# Side-chain changes in a nanobody against 4-carboxymuconolactone decarboxylase

Target, 4-carboxymuconolactone decarboxylase: MEQTRYQRGFDKLSEIDGEAGHNVINNLASICPDLAKFIIEFPFGDIYSREDLDLKSREIATVSALTAMGNCAPQLAVHIHGALNIGCSPKEVTEVILQMAVYAGFPAAINGMLVAKQVFEERGIITP

Starting nanobody: QVQLVESGGGLVQPGGSLRLSCAASGFTFRYSPMNWVRQPPGKGLEWVSGISAKGKYKTYADSVEGRFTIIRDNDKKMVYLQMTSLKTEDTAVYYCARYDYNGYTSRFGHEGQGTQVTVSS

A model of the two together, with the target as the first chain:
């Protein structure tokens, strides 16, 4: 049975972000239903649902991209949470962000690392 | 109303085993990654283990890896923590927890009373 783009995207969002992902979508839907729908359908339904790259690798790539872009701290925090939810270790997250110093410079890497620090603190994750 | 009820704690000697249980209700359990956290005496909360919503991915703090196993049963809305090779350092109140995020702020809450695990001779 073929799922709709929305159903496929909703299932994928749930796998990565759980009920917290549903809360973010519902909050956005209160001001712009179409944005909430597009987030479910295209990023999660169309892109993240493709099988040629696994979810852990996709979240690593997403954390890399958001760190390098800068000015995306709320979205970076969401995806660090997502990466941890689908099996990335805290060390893998910090390694990916550290690597962005090479490609986006130290300000981007520092800002991304501080976001990771906040997420780890919120989760009770103790790092060396 | 969201409820998480932990059980299965007790007094055990070093090297012993325990299995903790968490019964969940009041939310869509199958969509929620679940975690175990613990609070040792006089200390803050420490993350112990997490499991993805479908159970495919399991993660562990370094201090418990190889000794603890997280398991979920989505049909029964249960999360378990199988603990083996227990050490005195594992003494804590254990809580199951879910991550909560509203698009602007996040919090990692424990929503039960917890279950006491005491490891001592």
């Amino acid at each position: 049975m073929e799922q709709t783009r929305y159903q496929r995207g909703f299932d994928k969002l749930s796998e990565i972000d759980g009920e917290a992902g549903h809360n973010v979508i519902n909050n956005l839907a209160s001001i712009c239903p179409d944005l909430a729908k597009f987030i479910i359908e295209f990023p999660f339904g169309d892109i993240y649902s493709r099988e040629d790259l696994d979810l852990k690798s996709r979240e690593i790539a997403t954390v890399s991209a958001l760190t390098a872009m800068g000015n995306c701290a709320p979205q970076l925090a969401v995806h660090i949470h997502g990466a941890l939810n689908i099996g990335c270790s805290p060390k893998e997250v910090t390694e990916v962000i550290l690597q962005m110093a090479v490609y986006a410079g130290f300000p981007a890497a520092i800002n991304g690392m501080l976001v990771a620090k906040q997420v780890f603190e919120e989760r009770g994750i103790i790092t060396p | 109303q969201v409820q998480l009820v932990e059980s299965g704690g007790g007094l055990v000697q070093p090297g012993g085993s325990l299995r903790l249980s968490c019964a969940a209700s009041g939310f869509t359990f199958r969509y929620s990654p679940m975690n175990w956290v613990r609070q040792p005496p006089g200390k803050g909360l420490e993350w112990v283990s997490g499991i993805s919503a479908k159970g495919k991915y399991k993660t562990y703090a370094d201090s418990v890896e190889g000794r603890f196993t997280i398991i979920r049963d989505n049909d029964k809305k249960m999360v378990y923590l199988q603990m083996t090779s227990l050490k005195t350092e594992d003494t804590a109140v254990y809580y199951c927890a879910r991550y909560d995020y509203n698009g602007y702020t996040s919090r990692f809450g424990h929503e039960g009373q917890g279950t006491q695990v005491t490891v001592s001779s």

The site is mostly helical. It draws mainly on target residues from Phe10 to Val24, from Pro74 to Lys91, and from Glu122 to Ile126. Nothing here has been measured: the structures and outcomes all come from computational prediction.

Numbering is sequential along each chain, with no antibody scheme. Changes are always in the binder, and each mutant is compared with the template, meaning the best design so far.

## CDR2 and its partners in the other loops

Tyr57 to Met with Thr59 to Tyr gives a large predicted loss. In the template, Tyr57 lies against target Ile86 and Gly87, and Thr59 also meets that glycine. The mutant has no reliable placement on the target, so lost ring packing and crowding at position 59 are only guesses.

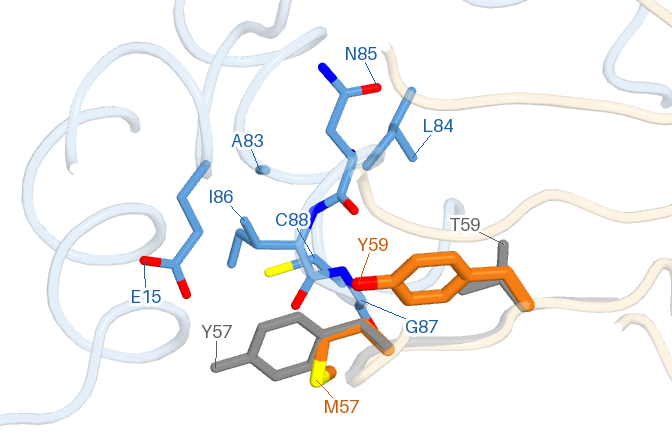
Tyr57 to Met and Thr59 to Tyr, overlaid on the template pose near target Ile86 and Gly87, with old side chains gray, new ones orange and target residues blue. Dashes in these pictures mark polar contacts in a single prediction; a bond that most other predictions lack is treated as absent in the text.

Ser52 to Leu with Tyr99 to Gln scores far below the template. Ser52 only grazes target Asn85, whereas Tyr99 rests on target Ala20 and His81 and hydrogen bonds to the histidine. Glutamine can hydrogen bond but lacks the flat ring, which may matter, though the new pose is too uncertain to tell.

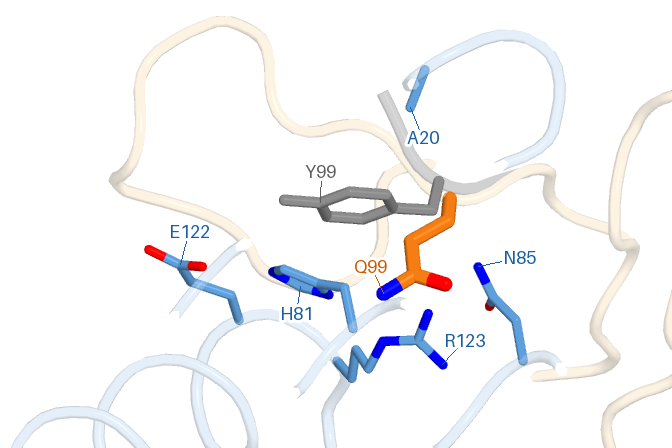
Tyr99 to Gln, overlaid on the template pose near target Ala20 and His81.

With Tyr57 to Met and Tyr101 to Phe, the modelled interaction gets much weaker. Tyr101 covers target Val24 and Val78, a nonpolar pair that should also suit phenylalanine. Suspicion therefore falls on Met57, but there is no dependable pose to check.

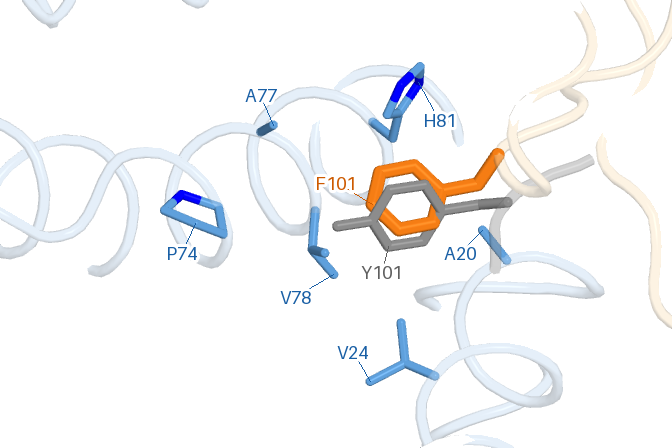
Tyr101 to Phe beside target Val24, Val78 and His81.

Tyr31 to Lys with Tyr57 to Asn is another large predicted loss. Tyr31 in CDR1 contacts target Phe10, Ser14 and His22, and its backbone bonds to that of target Glu19. Two packing rings become polar side chains, which may be why the complex no longer settles.

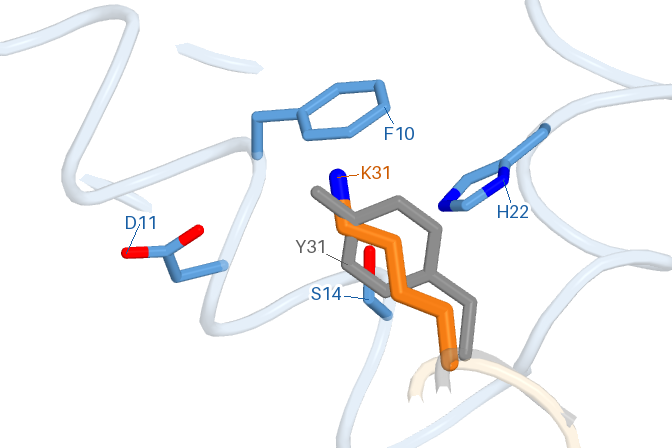
Tyr31 to Lys, overlaid on the template pose near target Phe10, Ser14 and His22.

Ser52 to Arg plus Phe108 to Asp scores far lower. Phe108 lies along target Glu122 and Arg123, so aspartate could both lose packing and repel the glutamate. Arginine may also be too bulky for the serine's place. No trustworthy pose separates these possibilities.

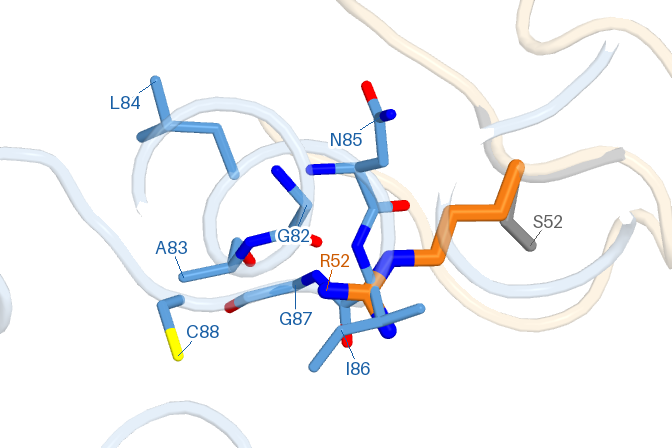
Ser52 to Arg, overlaid on the template pose near target Asn85 and Ile86.

Pro33 to Asn with Thr59 to Tyr weakens the modelled interaction greatly. Pro33 touches target Gly18 and Asn85 and probably stiffens CDR1. The mutant cannot be placed reliably, and either a looser loop or the bulk of Tyr59 could be responsible.

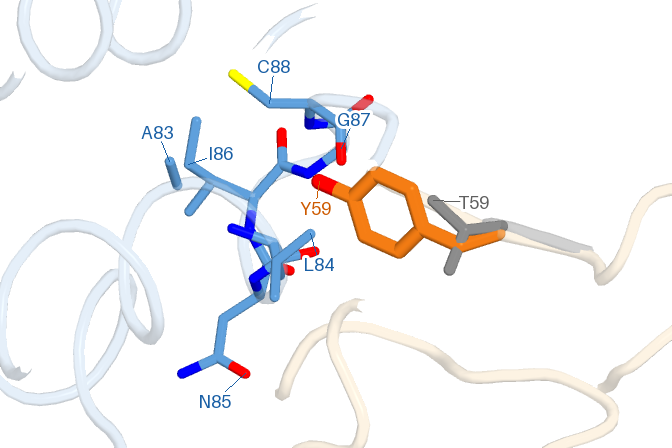
Thr59 to Tyr, overlaid on the template pose near target Gly87.

## CDR3 and the contacts around target Glu15 and Glu19

Tyr104 to Phe with Thr105 to Arg brings a predicted gain and becomes the template. Neither old residue holds a steady contact. Phe104 now reaches target Asn27, Arg105 stays free, and binder Asp100 gains a hydrogen bond to target Asn23. The loop may be sitting better, but neither change can take sole credit.

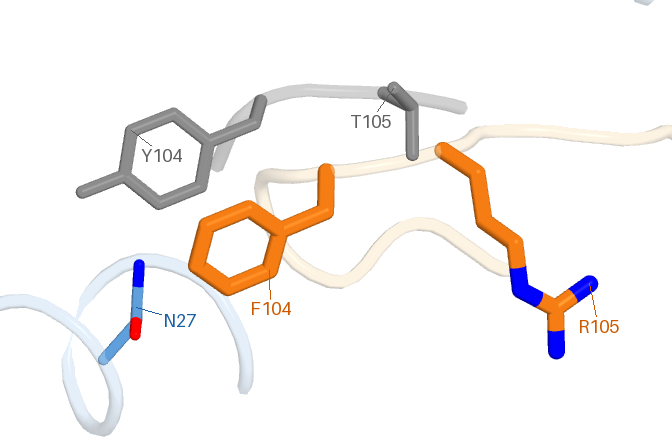
Tyr104 to Phe and Thr105 to Arg, with target Asn27.

Pro33 to Thr with Arg98 to His scores far below this template. Pro33 sits on target Asn85, and Arg98 forms a salt bridge with target Glu19. Histidine is shorter and mostly neutral, so it probably cannot keep that bridge, although the model offers no convincing pose.

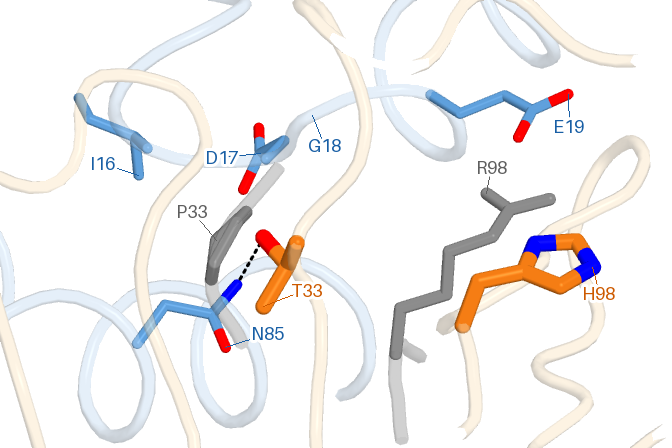
Pro33 to Thr and Arg98 to His near target Glu19 and Asn85.

After Ala53 to Val and Ser106 to Ala, the modelled interaction gets stronger, and both changes carry forward. Valine rests against target Glu15, which alanine hardly reached. Ala106 trades the serine's hydrogen bond to target Glu122 for a backbone bond and packing on the same residue.

The gain may also reflect shifts elsewhere. Binder Tyr99 now bonds to the backbone of target Arg123, and binder Tyr101 bonds to target Asp17 and leans on target His81. Meanwhile binder Lys54 loses its salt bridge with target Glu15, and binder Tyr31 leaves target Phe10.

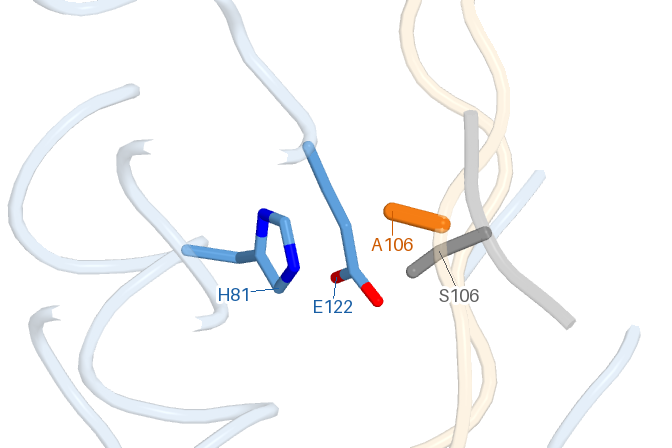
Ser106 to Ala beside target His81 and Glu122.

## The tyrosines at binder positions 31, 57 and 101

Tyr31 to Phe with Tyr101 to Phe is a predicted loss. Phe31 touches more of the target than the tyrosine does, and Phe101 keeps target Ala20, Val78 and His81. Without its hydroxyl, however, position 101 loses its hydrogen bonds to target Asp17 and Asn85. The binder's Arg98 salt bridge and its Tyr99 and Ala106 hydrogen bonds go too, suggesting that extra packing does not repay the lost polar network.

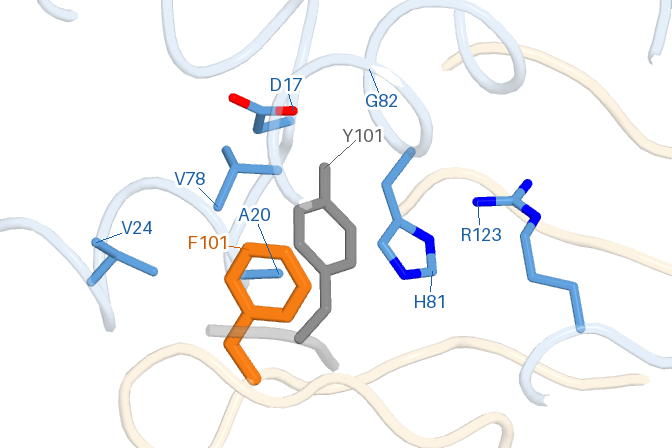
Tyr101 to Phe among target Asp17, Ala20, Val78 and His81.

Phe27 to Val with Tyr57 to Phe scores below the template. Phe57 keeps target Ile86 and Gly87, while position 27 loses a faint touch on target Glu19, which binder Thr28 now bonds. Binder Val53 and Ala106 both lose their packing, so the cost may be indirect.

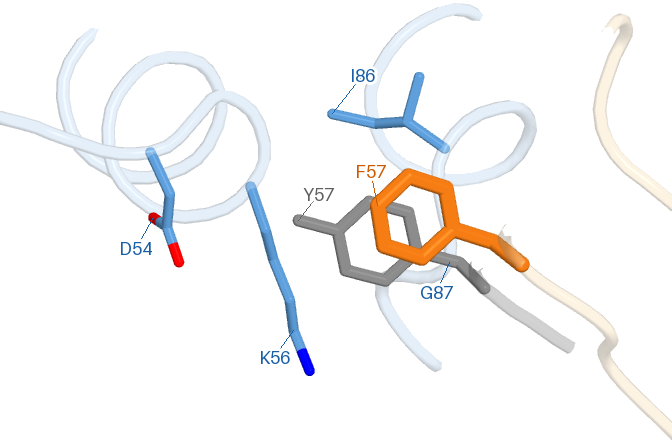
Tyr57 to Phe beside target Ile86 and Gly87.

Tyr57 to Trp with Thr59 to Leu comes out about level, so the template stays. Tryptophan keeps the old contacts and adds target Glu15 and Leu55, while leucine adds target Leu84, Cys88 and Ser89. Larger side chains evidently fit here, but binder Tyr101 loses its bond to target Asp17, perhaps cancelling any benefit.

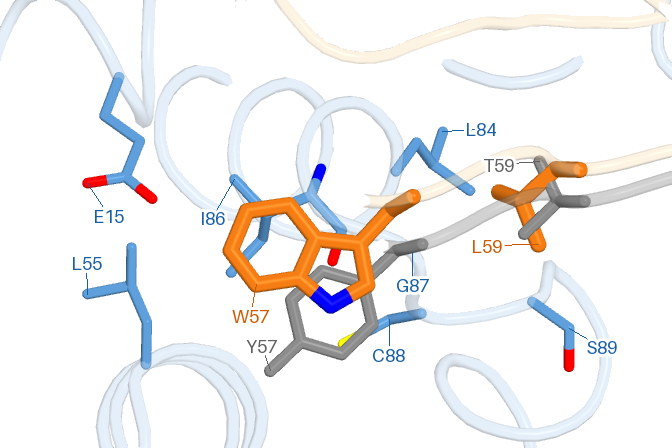
Tyr57 to Trp and Thr59 to Leu near target Leu55, Leu84, Ile86 and Gly87.

## Binder position 103, facing target Pro74 to Val78

Tyr31 to His with Gly103 to Phe makes the modelled interaction weaker. His31 bonds through its backbone to target Glu19 but gives up packing on target Ser14. Where glycine only skims the surface, Phe103 covers target Val24, Leu28, Pro74, Gln75 and Val78. These contacts do not readily explain the loss.

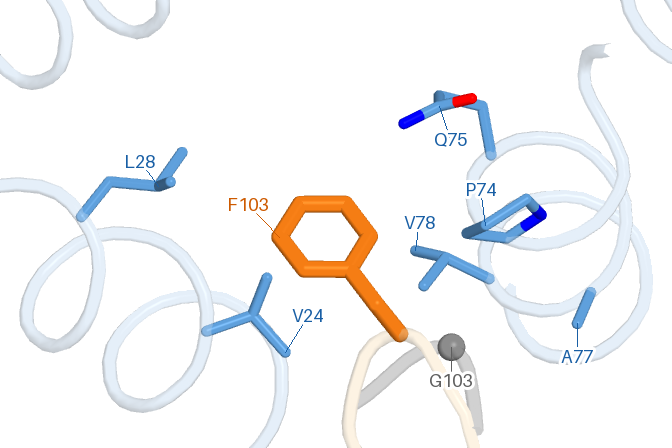
Gly103 to Phe against target Val24, Leu28, Pro74 and Val78.

Tyr57 to His with Gly103 to His produces a large predicted loss, with no credible pose. Both changes put a polar ring beside largely nonpolar target surface, at Ile86 and around Val78, which may be a poor match.

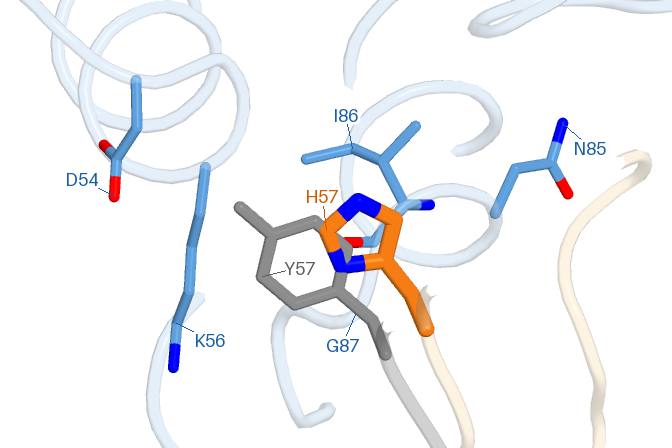
Tyr57 to His near target Ile86 and Gly87.

Tyr31 to His with Gly103 to Val scores far below the template. His31 keeps target Ser14 this time, but Val103 finds no lasting contact and binder Ala106 loses its packing on target Glu122. Given the same His31, valine fares worse than phenylalanine, possibly because a beta-branched residue strains the loop.

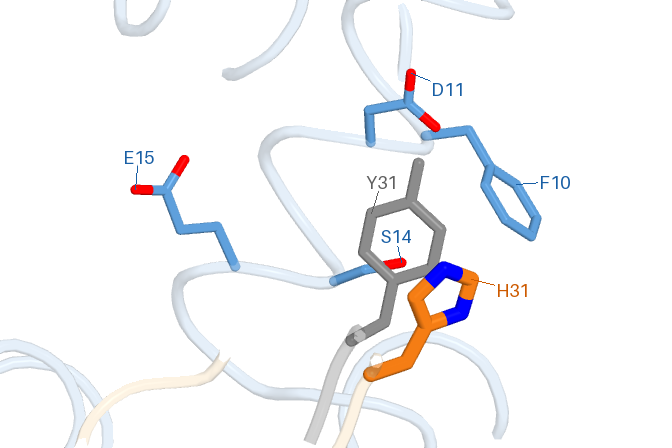
Tyr31 to His near target Phe10 and Ser14.

## CDR2 and the tip of CDR3

Arg30 to Lys with Val53 to Ile scores above the template and replaces it. Neither residue at position 30 steadily touches the target, while the longer Ile53 keeps target Glu15 and adds Ser14. That makes isoleucine the likelier contributor, though it is not tested alone. The gain comes despite binder Tyr57 leaving target Gly87 and binder Ala106 losing its backbone bond to target Glu122.

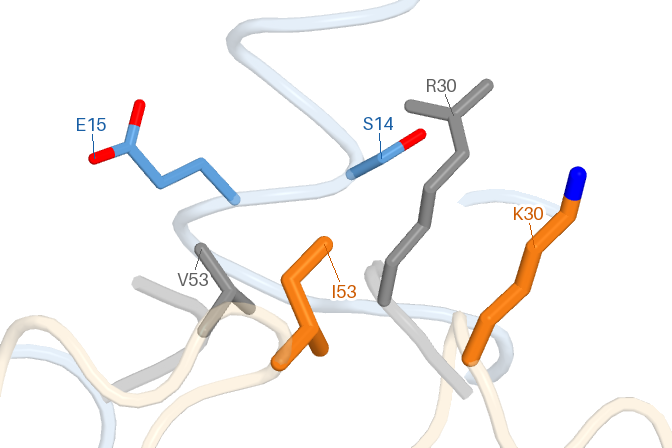
Val53 to Ile and Arg30 to Lys, with target Ser14 and Glu15.

Tyr57 to Asn with Phe104 to Tyr gives a predicted loss. Asn57 still touches target Ile86 and even bonds to its backbone. Phe104, which in this template sits on target Pro74, loses that contact on reverting to tyrosine. The added hydroxyl or the missing ring at 57 could be the cause.

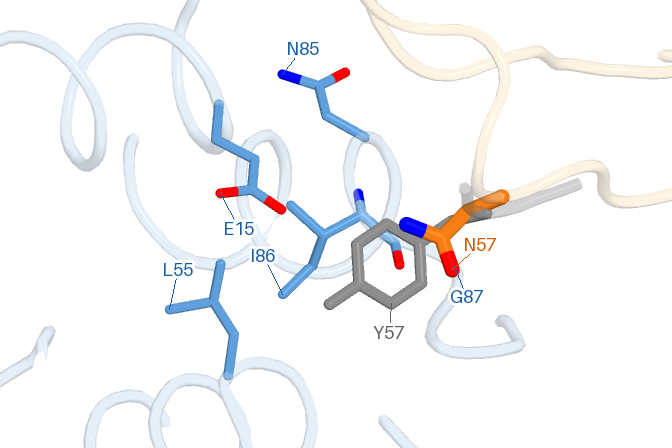
Tyr57 to Asn beside target Ile86 and Gly87.

With Asn102 to Tyr and Ala106 to Tyr, the modelled interaction gets weaker. Tyr102 loses the asparagine's light touch on target Val24 and Val78. Tyr106 leaves target Glu122 for those valines and target Ala20, the patch where binder Tyr101 sits. Binder Tyr101 and Tyr99 lose their bonds to target Asp17 and Arg123 respectively, suggesting that the added bulk rearranges CDR3.

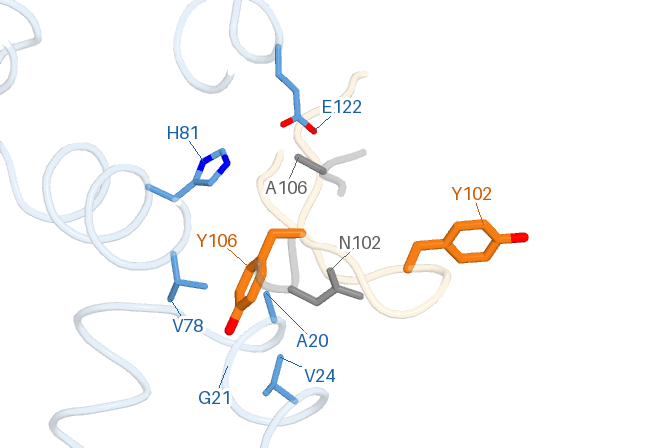
Ala106 to Tyr and Asn102 to Tyr near target Ala20, Val24, Val78 and Glu122.

## The whole interface

The best design carries Arg30 to Lys, Ala53 to Ile, Tyr104 to Phe, Thr105 to Arg and Ser106 to Ala. It scores far above the start, and its interface is predicted with moderate confidence.

Final nanobody: QVQLVESGGGLVQPGGSLRLSCAASGFTFKYSPMNWVRQPPGKGLEWVSGISIKGKYKTYADSVEGRFTIIRDNDKKMVYLQMTSLKTEDTAVYYCARYDYNGFRARFGHEGQGTQVTVSS

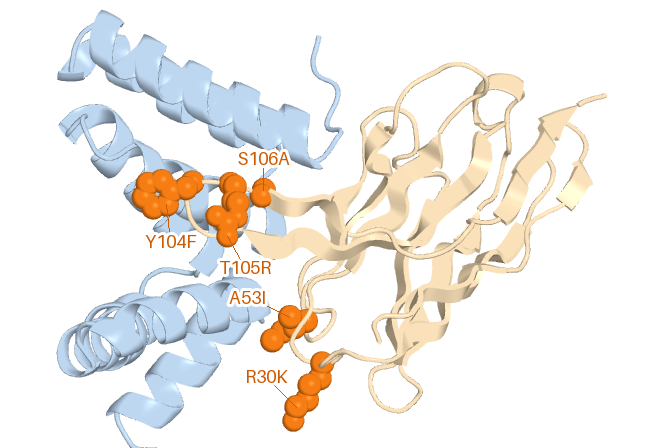
The final complex, with the target pale blue, the binder pale orange and side chains that differ from the start as orange spheres.

Since changes come in pairs, preferences at single positions are inferences. The predictions favor tyrosines at binder positions 99 and 101, which combine packing with hydrogen bonds to target Asp17, Asn85 and the Arg123 backbone. Around them, they favor Tyr31, Pro33, a large aromatic such as tyrosine or tryptophan at 57, a branched aliphatic at 53, phenylalanine at 104 and a small residue at 106. The binder framework also contributes untested contacts: Glu46 and Trp47 meet target Gly124 to Ile126, and Asp62 pairs with target Lys91.

The predictions disfavor mutants that remove the rings at binder positions 31, 57, 99 or 108, replace Pro33, Arg98 or Gly103, or put tyrosine at 59 or 106. They also caution against adding contact surface at the expense of the hydrogen bond from binder Tyr101 to target Asp17.